# Nanobody variants against an XRE family transcriptional regulator

Target sequence: MAKRLPPIHPGEILREEFLVPFKLTPYAVAAALNVPRTRIERIAREEKPVTADTALRLGKFFKTGAAFWMNIQARFDLETAEDVLAPQIKKITSYEAV

Starting nanobody sequence: EVQLVESGGGLVQPGGSLTLSCAASGFTVSDNYMAWYRQAPGKKRELVAGIVSNGATNYMDSVKGRFTISRDNAKNSVYLQMNSLRAEDTAVYYCATILVTETYSGRVWGQGTLVTVSS

Here is the predicted structure of the unmutated complex.
């Protein structure tokens, strides 16, 4: 079995595909989005998730659409949680309709 | 299986042109962010050009006006047209995507194709 790599946080994509190549700071992006600079800084540092509000703003600014960011975030959340919650999830019996 | 296969690299003289191709399988190119990266010897890999699902493109400053990223959705392929090539464009060029499915997210790379610009 291949090793499972950690899932990609949207902050990595923001840094490596958008900020670094185009020499944009989190501060400059936050200003362009009309949001507090710490919002973009914390996402770029992978400390906070991308919310729908932020995804819409990033999607417009970088021309990616909001779903690009939300899909990455959703996958990150599920993969991060799966290993931690596996014992609890195993205890849940699937519903069977009669 | 998800796969990216680059082709079209080779030796070219300064000022020349070259077209790189990237054939994708296992996912739809038009639904995903696609990009070309390059890595020169002893250098970090760097983004060259990208194309997002809605068709918008971006380029690093040093290639803007010389390189064009495009895609052909019918062939599920991405291209990099490189014109006015310079010695500093010498690198291994990689096709890449950020693939997000219902069960997976991750970066996917091709094997790379070597471009050498030399007189």
């Amino acid at each position: 079995m291949a090793k499972r790599l950690p899932p990609i946080h949207p902050g990595e994509i923001l840094r490596e595909e958008f900020l670094v190549p185009f020499k944009l700071t989190p501060y400059a992006v936050a200003a362009a989005l009309n949001v507090p600079r710490t919002r973009i800084e914390r996402i770029a540092r992978e400390e906070k998730p991308v919310t729908a509000d932020t995804a819409l703003r990033l999607g417009k600014f970088f021309k990616t659409g909001a779903a690009f960011w939300m899909n990455i975030q959703a996958r990150f959340d599920l993969e991060t949680a799966e290993d931690v919650l596996a014992p609890q999830i195993k205890k849940i019996t699937s519903y069977e309709a009669v | 299986e998800v796969q990216l296969v680059e082709s079209g690299g080779g030796l070219v003289q300064p000022g020349g042109s070259l077209t790189l191709s990237c054939a994708a399988s296992g996912f739809t190119v038009s639904d995903n962010y696609m990009a070309w990266y390059r890595q020169a010897p002893g250098k970090k890999r760097e983004l060259v050009a990208g194309i997002v699902s809605n068709g918008a493109t971006n380029y690093m400053d040093s290639v803007k006006g010389r390189f064009t990223i495009s895609r052909d959705n019918a062939k599920n392929s991405v291209y990099l047209q490189m014109n006015s090539l310079r010695a500093e464009d010498t690198a291994v060029y990689y096709c890449a995507t950020i693939l997000v499915t219902e069960t997976y997210s991750g970066r996917v790379w091709g094997q790379g194709t070597l471009v050498t610009v030399s007189s």

The target was an XRE family transcriptional regulator, possibly a single domain of it. Its site combined acidic residues (Glu12, Glu17), hydrophobic ones (Ile13, Phe18, Phe68) and Arg75 on helices with loops carrying Ile8, Phe22, Lys63 and Thr64. Numbering is sequential along each chain, with no antibody scheme applied.

In the starting nanobody, Tyr33 of CDR1 and framework Tyr37 hydrogen-bonded to target Glu17. CDR2 lay against target Phe22, Lys63 and Thor64, while CDR3 reached from the target's acidic pair to its Arg75.

Every structure and every verdict on binding came from a computed prediction, and nothing was measured. Each mutant was built on and compared with the current lead, the best design up to that point.

## p.Val100Leu/p.Arg107Met

This double mutant in CDR3 ranked far lower than the starting design and was set aside. Binder Val100 had rested on target Asn71, and binder Arg107 had formed salt bridges with target Glu12 and Glu17. The mutant could not be placed reliably on the target. Losing the positive charge was a plausible cause, but the larger leucine may also have contributed.

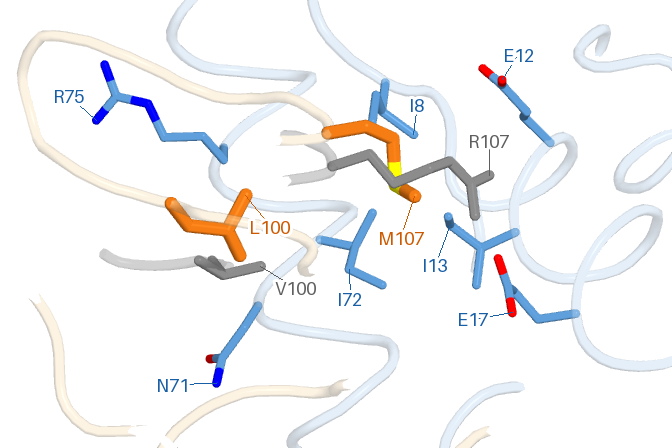
Close-up of p.Val100Leu/p.Arg107Met, with old side chains gray, new ones orange and target residues blue, including Glu12, Glu17 and Asn71. Only one of the repeated predictions is pictured each time, with dashes for its possible hydrogen bonds; the description keeps to bonds found in a majority of the models.

## p.Gly106Ala

Predicted affinity increased with p.Gly106Ala in CDR3, and this mutant became the current lead. The glycine had only grazed target Ile8, and the alanine did little more, brushing target Leu5 and Ile8. Nearby, binder Ser105 traded target Arg75 for Ile8, and binder Tyr104 gained contact with target Lys3. Alanine restricts the backbone more than glycine does, so the benefit may have come from shaping the loop.

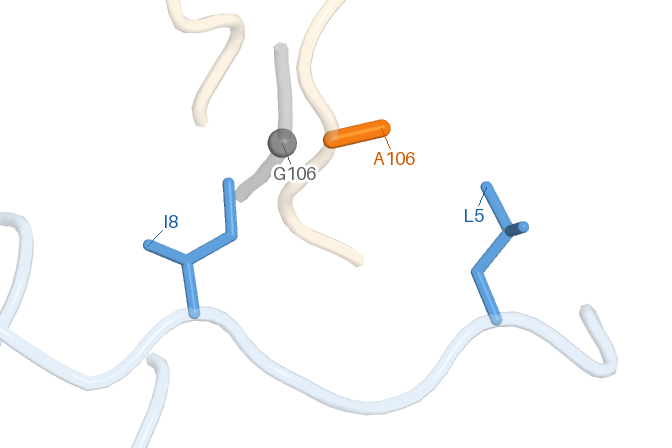
The p.Gly106Ala mutation beside target Leu5 and Ile8.

## p.Arg107Tyr

The CDR3 mutation p.Arg107Tyr was expected to hurt binding and was not kept. Tyrosine lay against target Ile8 and Ile13 and hydrogen-bonded to target Glu17, but the arginine's salt bridges disappeared, as did the contact between binder Tyr104 and target Lys3. Neutral contacts apparently could not replace a positive charge at this acidic patch.

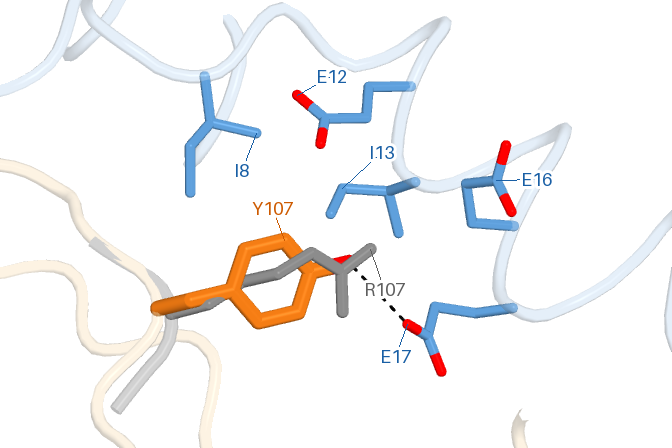
The p.Arg107Tyr mutation among target Ile8, Glu12, Ile13, Glu16 and Glu17.

## p.Ala56Glu/p.Val100His

Combining p.Ala56Glu in CDR2 with p.Val100His in CDR3 sharply decreased predicted affinity, so the current lead stood. In that lead, binder Ala56 touched target Lys63 and binder Val100 touched target Arg75. The mutant gave no trustworthy binding pose, leaving the cause unresolved. Any attraction between the new glutamate and the target lysine was evidently insufficient to rescue the pair.

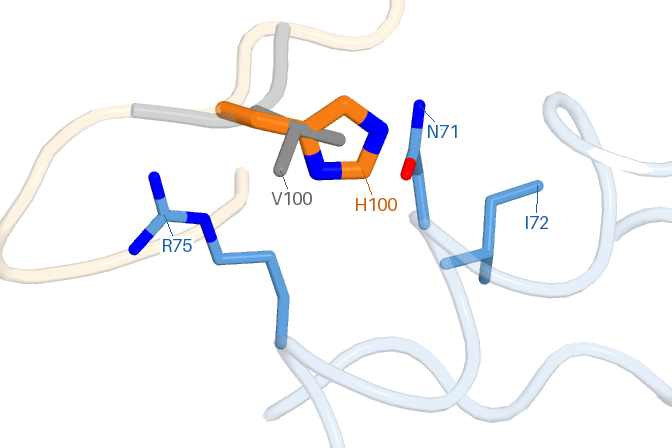
The p.Val100His mutation near target Asn71, Ile72 and Arg75.

## p.Ala56Asn/p.Asn58Arg

Together, these CDR2 mutations ranked higher, and both were carried forward. Binder Asn56 kept the alanine's contact with target Lys63 and added a hydrogen bond to its backbone. Where binder Asn58 had rested on target Phe22, arginine also reached target Phe18 and hydrogen-bonded to the backbone of target Glu17.

Arginine's long stem and polar tip seemed suited to an aromatic surface bordered by hydrogen-bond acceptors, although neither mutation was tested alone. The improvement came despite binder Ile98 parting from target Glu17, and binder Tyr104 from target Lys3.

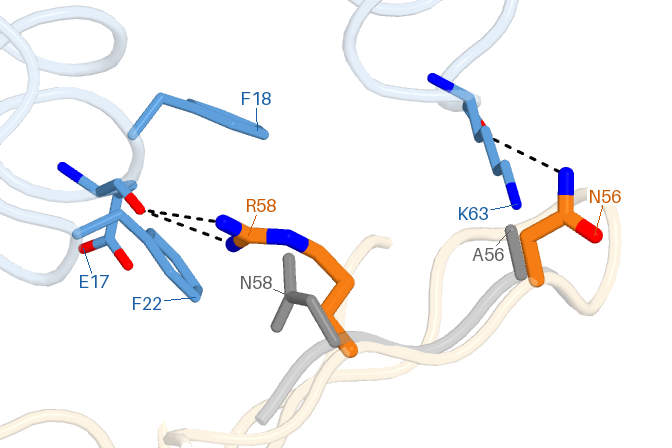
The p.Ala56Asn/p.Asn58Arg pair with target Glu17, Phe18, Phe22 and Lys63.

## p.Thr101Phe

With p.Thr101Phe in CDR3, the design ranked far lower and was dropped. The threonine had only skimmed target Arg75, and the mutant had no dependable pose, so contacts did not explain the loss. A bulky ring may have disturbed the loop's shape.

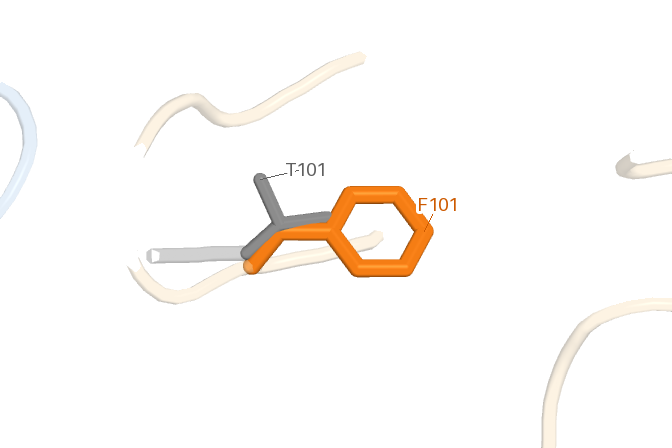
The p.Thr101Phe mutation, with no target residue near enough to draw.

## p.Tyr33Met/p.Asn56Trp

Predicted affinity decreased when p.Tyr33Met in CDR1 accompanied p.Asn56Trp in CDR2, and neither was retained. Methionine preserved the tyrosine's contact with target Phe68 and also touched target Glu17. Tryptophan still leaned on target Lys63 but lacked the asparagine's hydrogen bond to that backbone.

Elsewhere, binder Ile98 regained target Glu17, while binder Val52 and Ser105 lost their packing against target Thr64 and Ile8, respectively. The lost bond and packing could account for the result, but the two mutations' effects were inseparable.

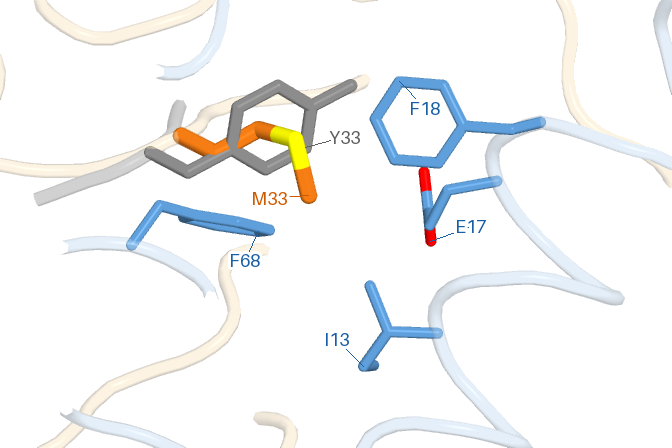
The p.Tyr33Met mutation beside target Ile13, Glu17, Phe18 and Phe68.

## p.Arg58Trp/p.Tyr59Trp

Tryptophans at CDR2 positions 58 and 59 ranked lower, leaving the current lead in place. Binder Trp58 covered target Phe18, Phe22 and Thor64 but gave up the arginine's hydrogen bond to the backbone of target Glu17. Binder position 59 remained at the fringe of target Phe22 with either ring. Renewed contacts from binder Tyr33 and Ile98 to target Glu17 did not compensate, suggesting that position 58 needed a polar tip as well as bulk, though Trp59 may have carried its own cost.

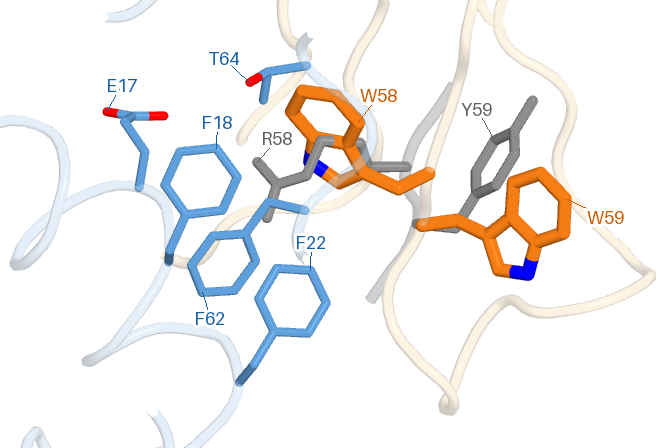
The p.Arg58Trp/p.Tyr59Trp pair with target Glu17, Phe18, Phe22, Phe62 and Thor64.

## p.Asn54Gln

The conservative CDR2 mutation p.Asn54Gln was expected to hurt and was discarded. In the current lead, binder Asn54 hydrogen-bonded to the backbone of target Thor64, whereas glutamine merely brushed target Lys63 and Gly65. Binder Asn56 also lost its bond to the backbone of target Lys63. The extra methylene probably put the amide out of register with this target loop.

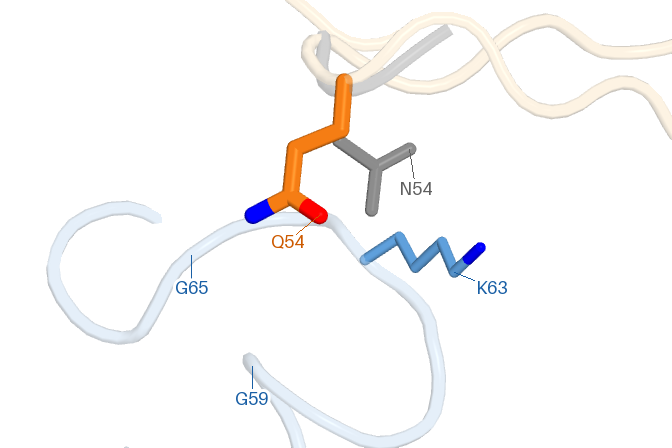
The p.Asn54Gln mutation near target Gly59, Lys63 and Gly65, with the old binder overlaid on the new pose.

## p.Asn54Gln/p.Thr103Gln

Paired with p.Thr103Gln in CDR3, p.Asn54Gln again ranked lower and was not adopted. Binder positions 54 and 56 once more lost their hydrogen bonds to the target backbone, and binder Ser105 slipped off target Ile8. At binder position 103, glutamine stayed as marginal to target Arg75 and Glu79 as threonine had been. Given the preceding mutant, position 54 was the likelier source of the loss.

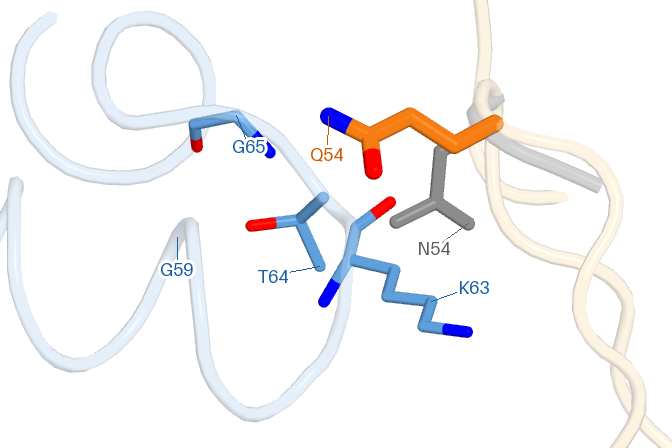
The p.Asn54Gln mutation near target Lys63, Thr64 and Gly65, with the old binder superimposed on the new pose.

## p.Arg107Lys

Predicted affinity was essentially unchanged by p.Arg107Lys in CDR3, so arginine stayed. Lysine kept the salt bridge to target Glu17, while losing the one to target Glu12 and the packing against Glu17. Set beside the tyrosine mutant, this suggested that a positive charge paired with target Glu17 was the important feature.

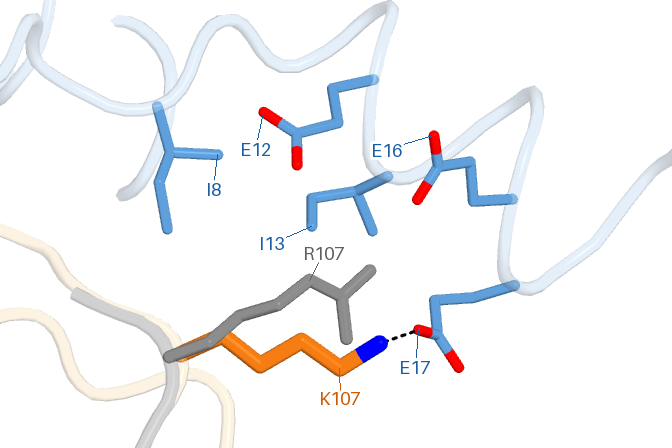
The p.Arg107Lys mutation among target Ile8, Glu12, Ile13, Glu16 and Glu17.

## p.Val52Phe

The CDR2 mutant p.Val52Phe ranked far higher and became the current lead. Valine had rested against target Thor64; phenylalanine kept that contact and extended to target Phe18 and Phe68. Binder Arg58 also gained a salt bridge to target Glu17, and binder Ile98 settled against the same residue. The ring probably filled hydrophobic space that valine was too short to reach, while leaving room for the surrounding polar contacts.

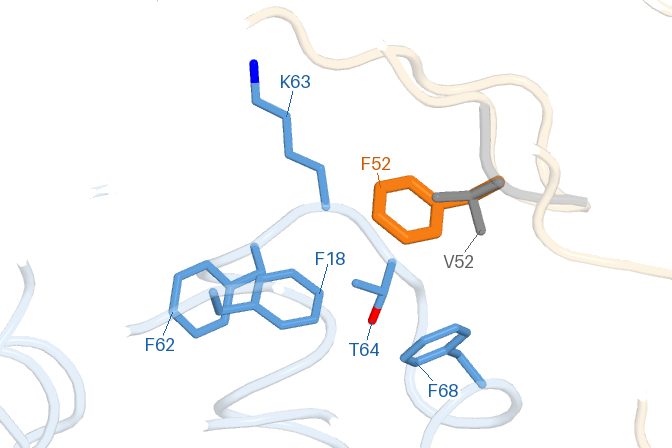
The p.Val52Phe mutation with target Phe18, Phe62, Lys63, Thor64 and Phe68.

## p.Thr101Asn

The ranking held about level with p.Thr101Asn in CDR3, which was not carried forward. Like threonine, asparagine made only glancing contact with target Arg75. This position seemed to accommodate small polar side chains, in contrast to the phenylalanine tried on an earlier lead.

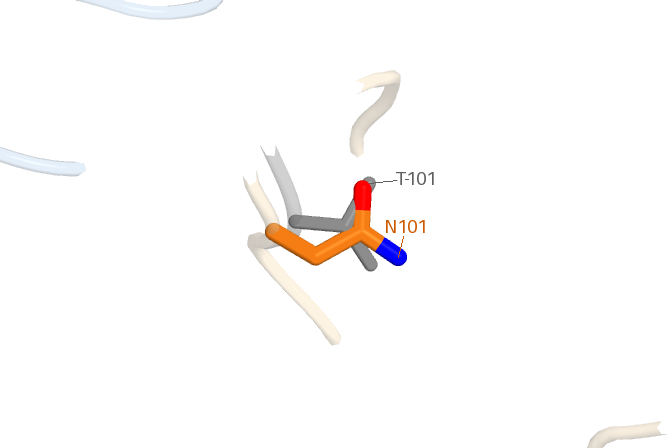
The p.Thr101Asn mutation, with no target residue within drawing range.

## p.Thr103Tyr

Placing tyrosine at CDR3 position 103 was expected neither to help nor to hurt appreciably, and threonine remained. The threonine had sat at the edge of target Arg75 and Glu79, while the tyrosine hydrogen-bonded to target Arg75 through its own backbone. The ring found no packing partner on the target, consistent with a peripheral position.

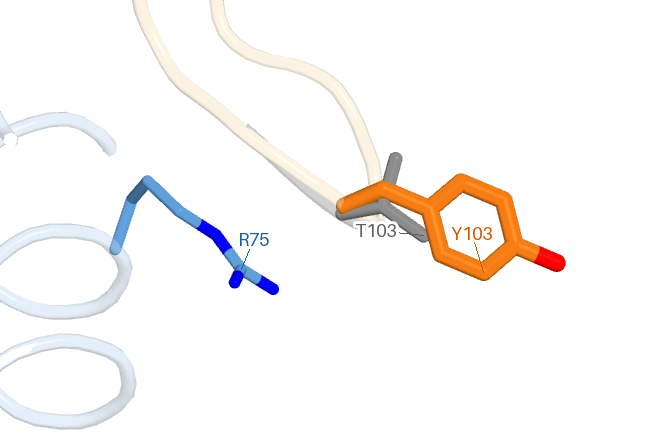
The p.Thr103Tyr mutation beside target Arg75.

## p.Tyr104Arg/p.Arg107Gly

This CDR3 pair decreased predicted affinity and was set aside. Binder Tyr104 had scarcely reached target Arg75 and Glu79; its replacement lay against target Leu5 and made a backbone hydrogen bond to target Glu79. Binder Gly107, however, only grazed target Ile8, and the salt bridges to target Glu12 and Glu17 were gone.

Binder Ile98 shifted from target Glu17 to Phe68, binder Val100 left target Ile72, and binder Ser105 lost its hydrogen bond to target Ile8. An arginine elsewhere in the loop apparently could not substitute for one facing the acidic pair.

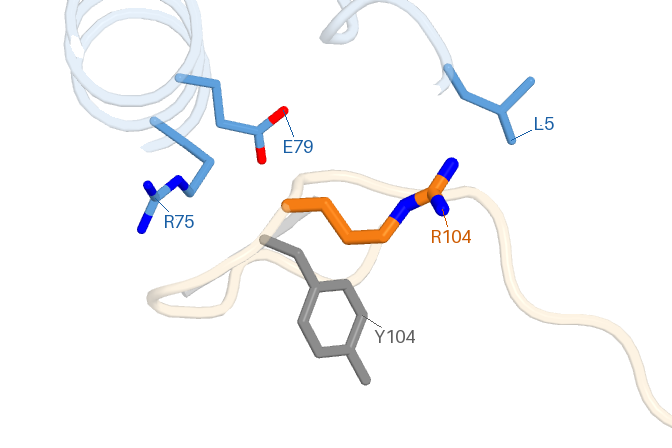
The p.Tyr104Arg mutation with target Leu5, Arg75 and Glu79.

## p.Arg58Ala

Shortening the side chain with p.Arg58Ala in CDR2 ranked lower, so arginine was retained. Alanine kept only a faint contact with target Phe22, giving up the aromatic packing and both the salt bridge and the backbone hydrogen bond to target Glu17. Binder Leu47 gained contact with target Pro21, while binder Arg107 lost its packing against target Glu17. This single mutation supported a contribution from Arg58 itself, without separating its polar and nonpolar roles.

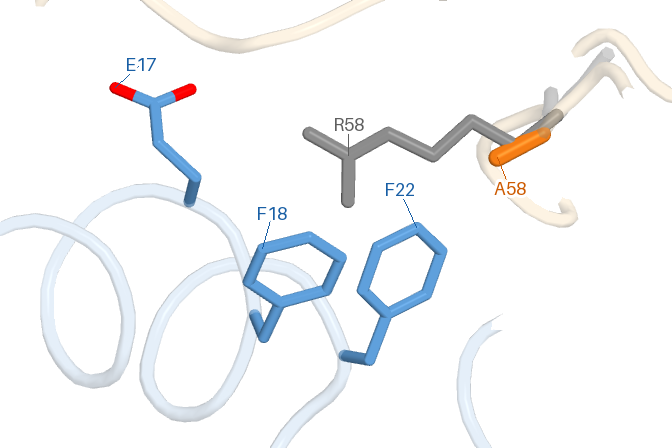
The p.Arg58Ala mutation beside target Glu17, Phe18 and Phe22.

## p.Ser105Arg

Predicted affinity decreased steeply with p.Ser105Arg in CDR3, and the current lead was kept. Serine had nestled against target Ile8 and Arg75 and hydrogen-bonded to the Ile8 backbone, whereas arginine found no consistent partner. Binder Glu102 also lost its backbone bond to target Arg75, and binder Arg107 its packing on target Glu17. Crowding, or repulsion from target Arg75, may have displaced the loop.

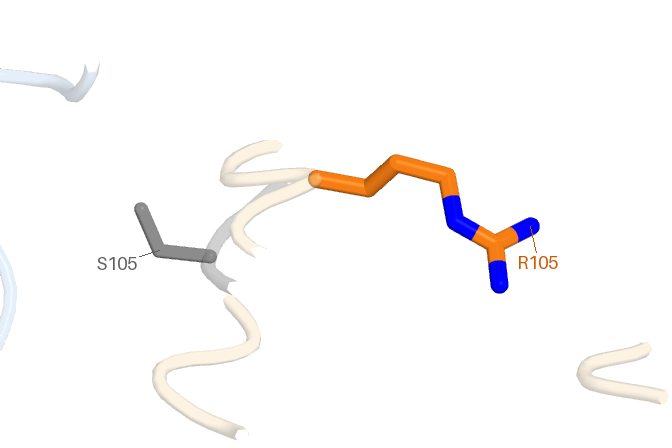
The p.Ser105Arg mutation, with the old binder overlaid on the new pose and no target residue close enough to show.

## The final design

The best design overall carried p.Val52Phe/p.Ala56Asn/p.Asn58Arg/p.Gly106Ala. It ranked far higher than the start, and its interface was predicted with confidence.

Final nanobody sequence: EVQLVESGGGLVQPGGSLTLSCAASGFTVSDNYMAWYRQAPGKKRELVAGIFSNGNTRYMDSVKGRFTISRDNAKNSVYLQMNSLRAEDTAVYYCATILVTETYSARVWGQGTLVTVSS

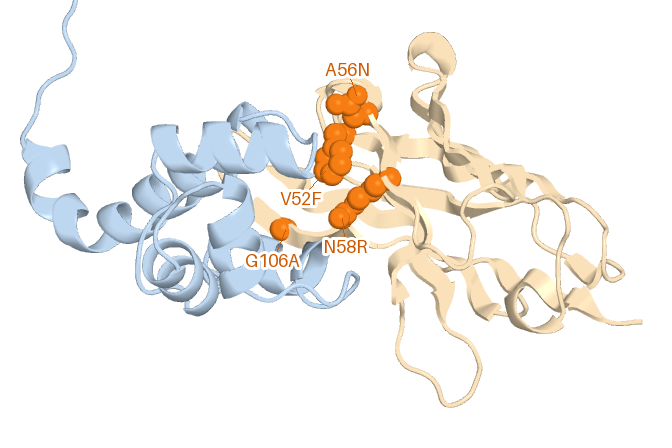
The whole final complex, with the target pale blue, the binder pale orange and side chains that differ from the start as orange spheres.

## What the predictions favored

In CDR2, the predictions favored an aromatic ring at binder position 52 against target Phe18 and Phe68, and arginine at binder position 58 spanning target Phe18, Phe22 and Glu17. Short amides at binder positions 54 and 56 suited the backbone of target Lys63 and Thor64, although the benefit of Asn56 was never isolated.

In CDR3, they favored a positive charge at binder position 107 facing target Glu17, with arginine and lysine about equal. A small polar serine at binder position 105 fitted beside target Ile8, and alanine was preferred to glycine at binder position 106. Binder Tyr33, Tyr37, Leu47, Met60, Ile98, Val100 and Glu102 completed the modelled interface, but none was varied alone.

The single changes to avoid in the binder were lengthening Asn54, truncating Arg58, replacing Arg107 with neutral tyrosine, and especially introducing Phe101 or Arg105. Both mutants that enlarged binder Val100 also ranked far lower, though each carried a second mutation. Overall, the predictions favored covering the target's aromatic patch while preserving charge pairing at its Glu17 and hydrogen bonds to its loop backbones.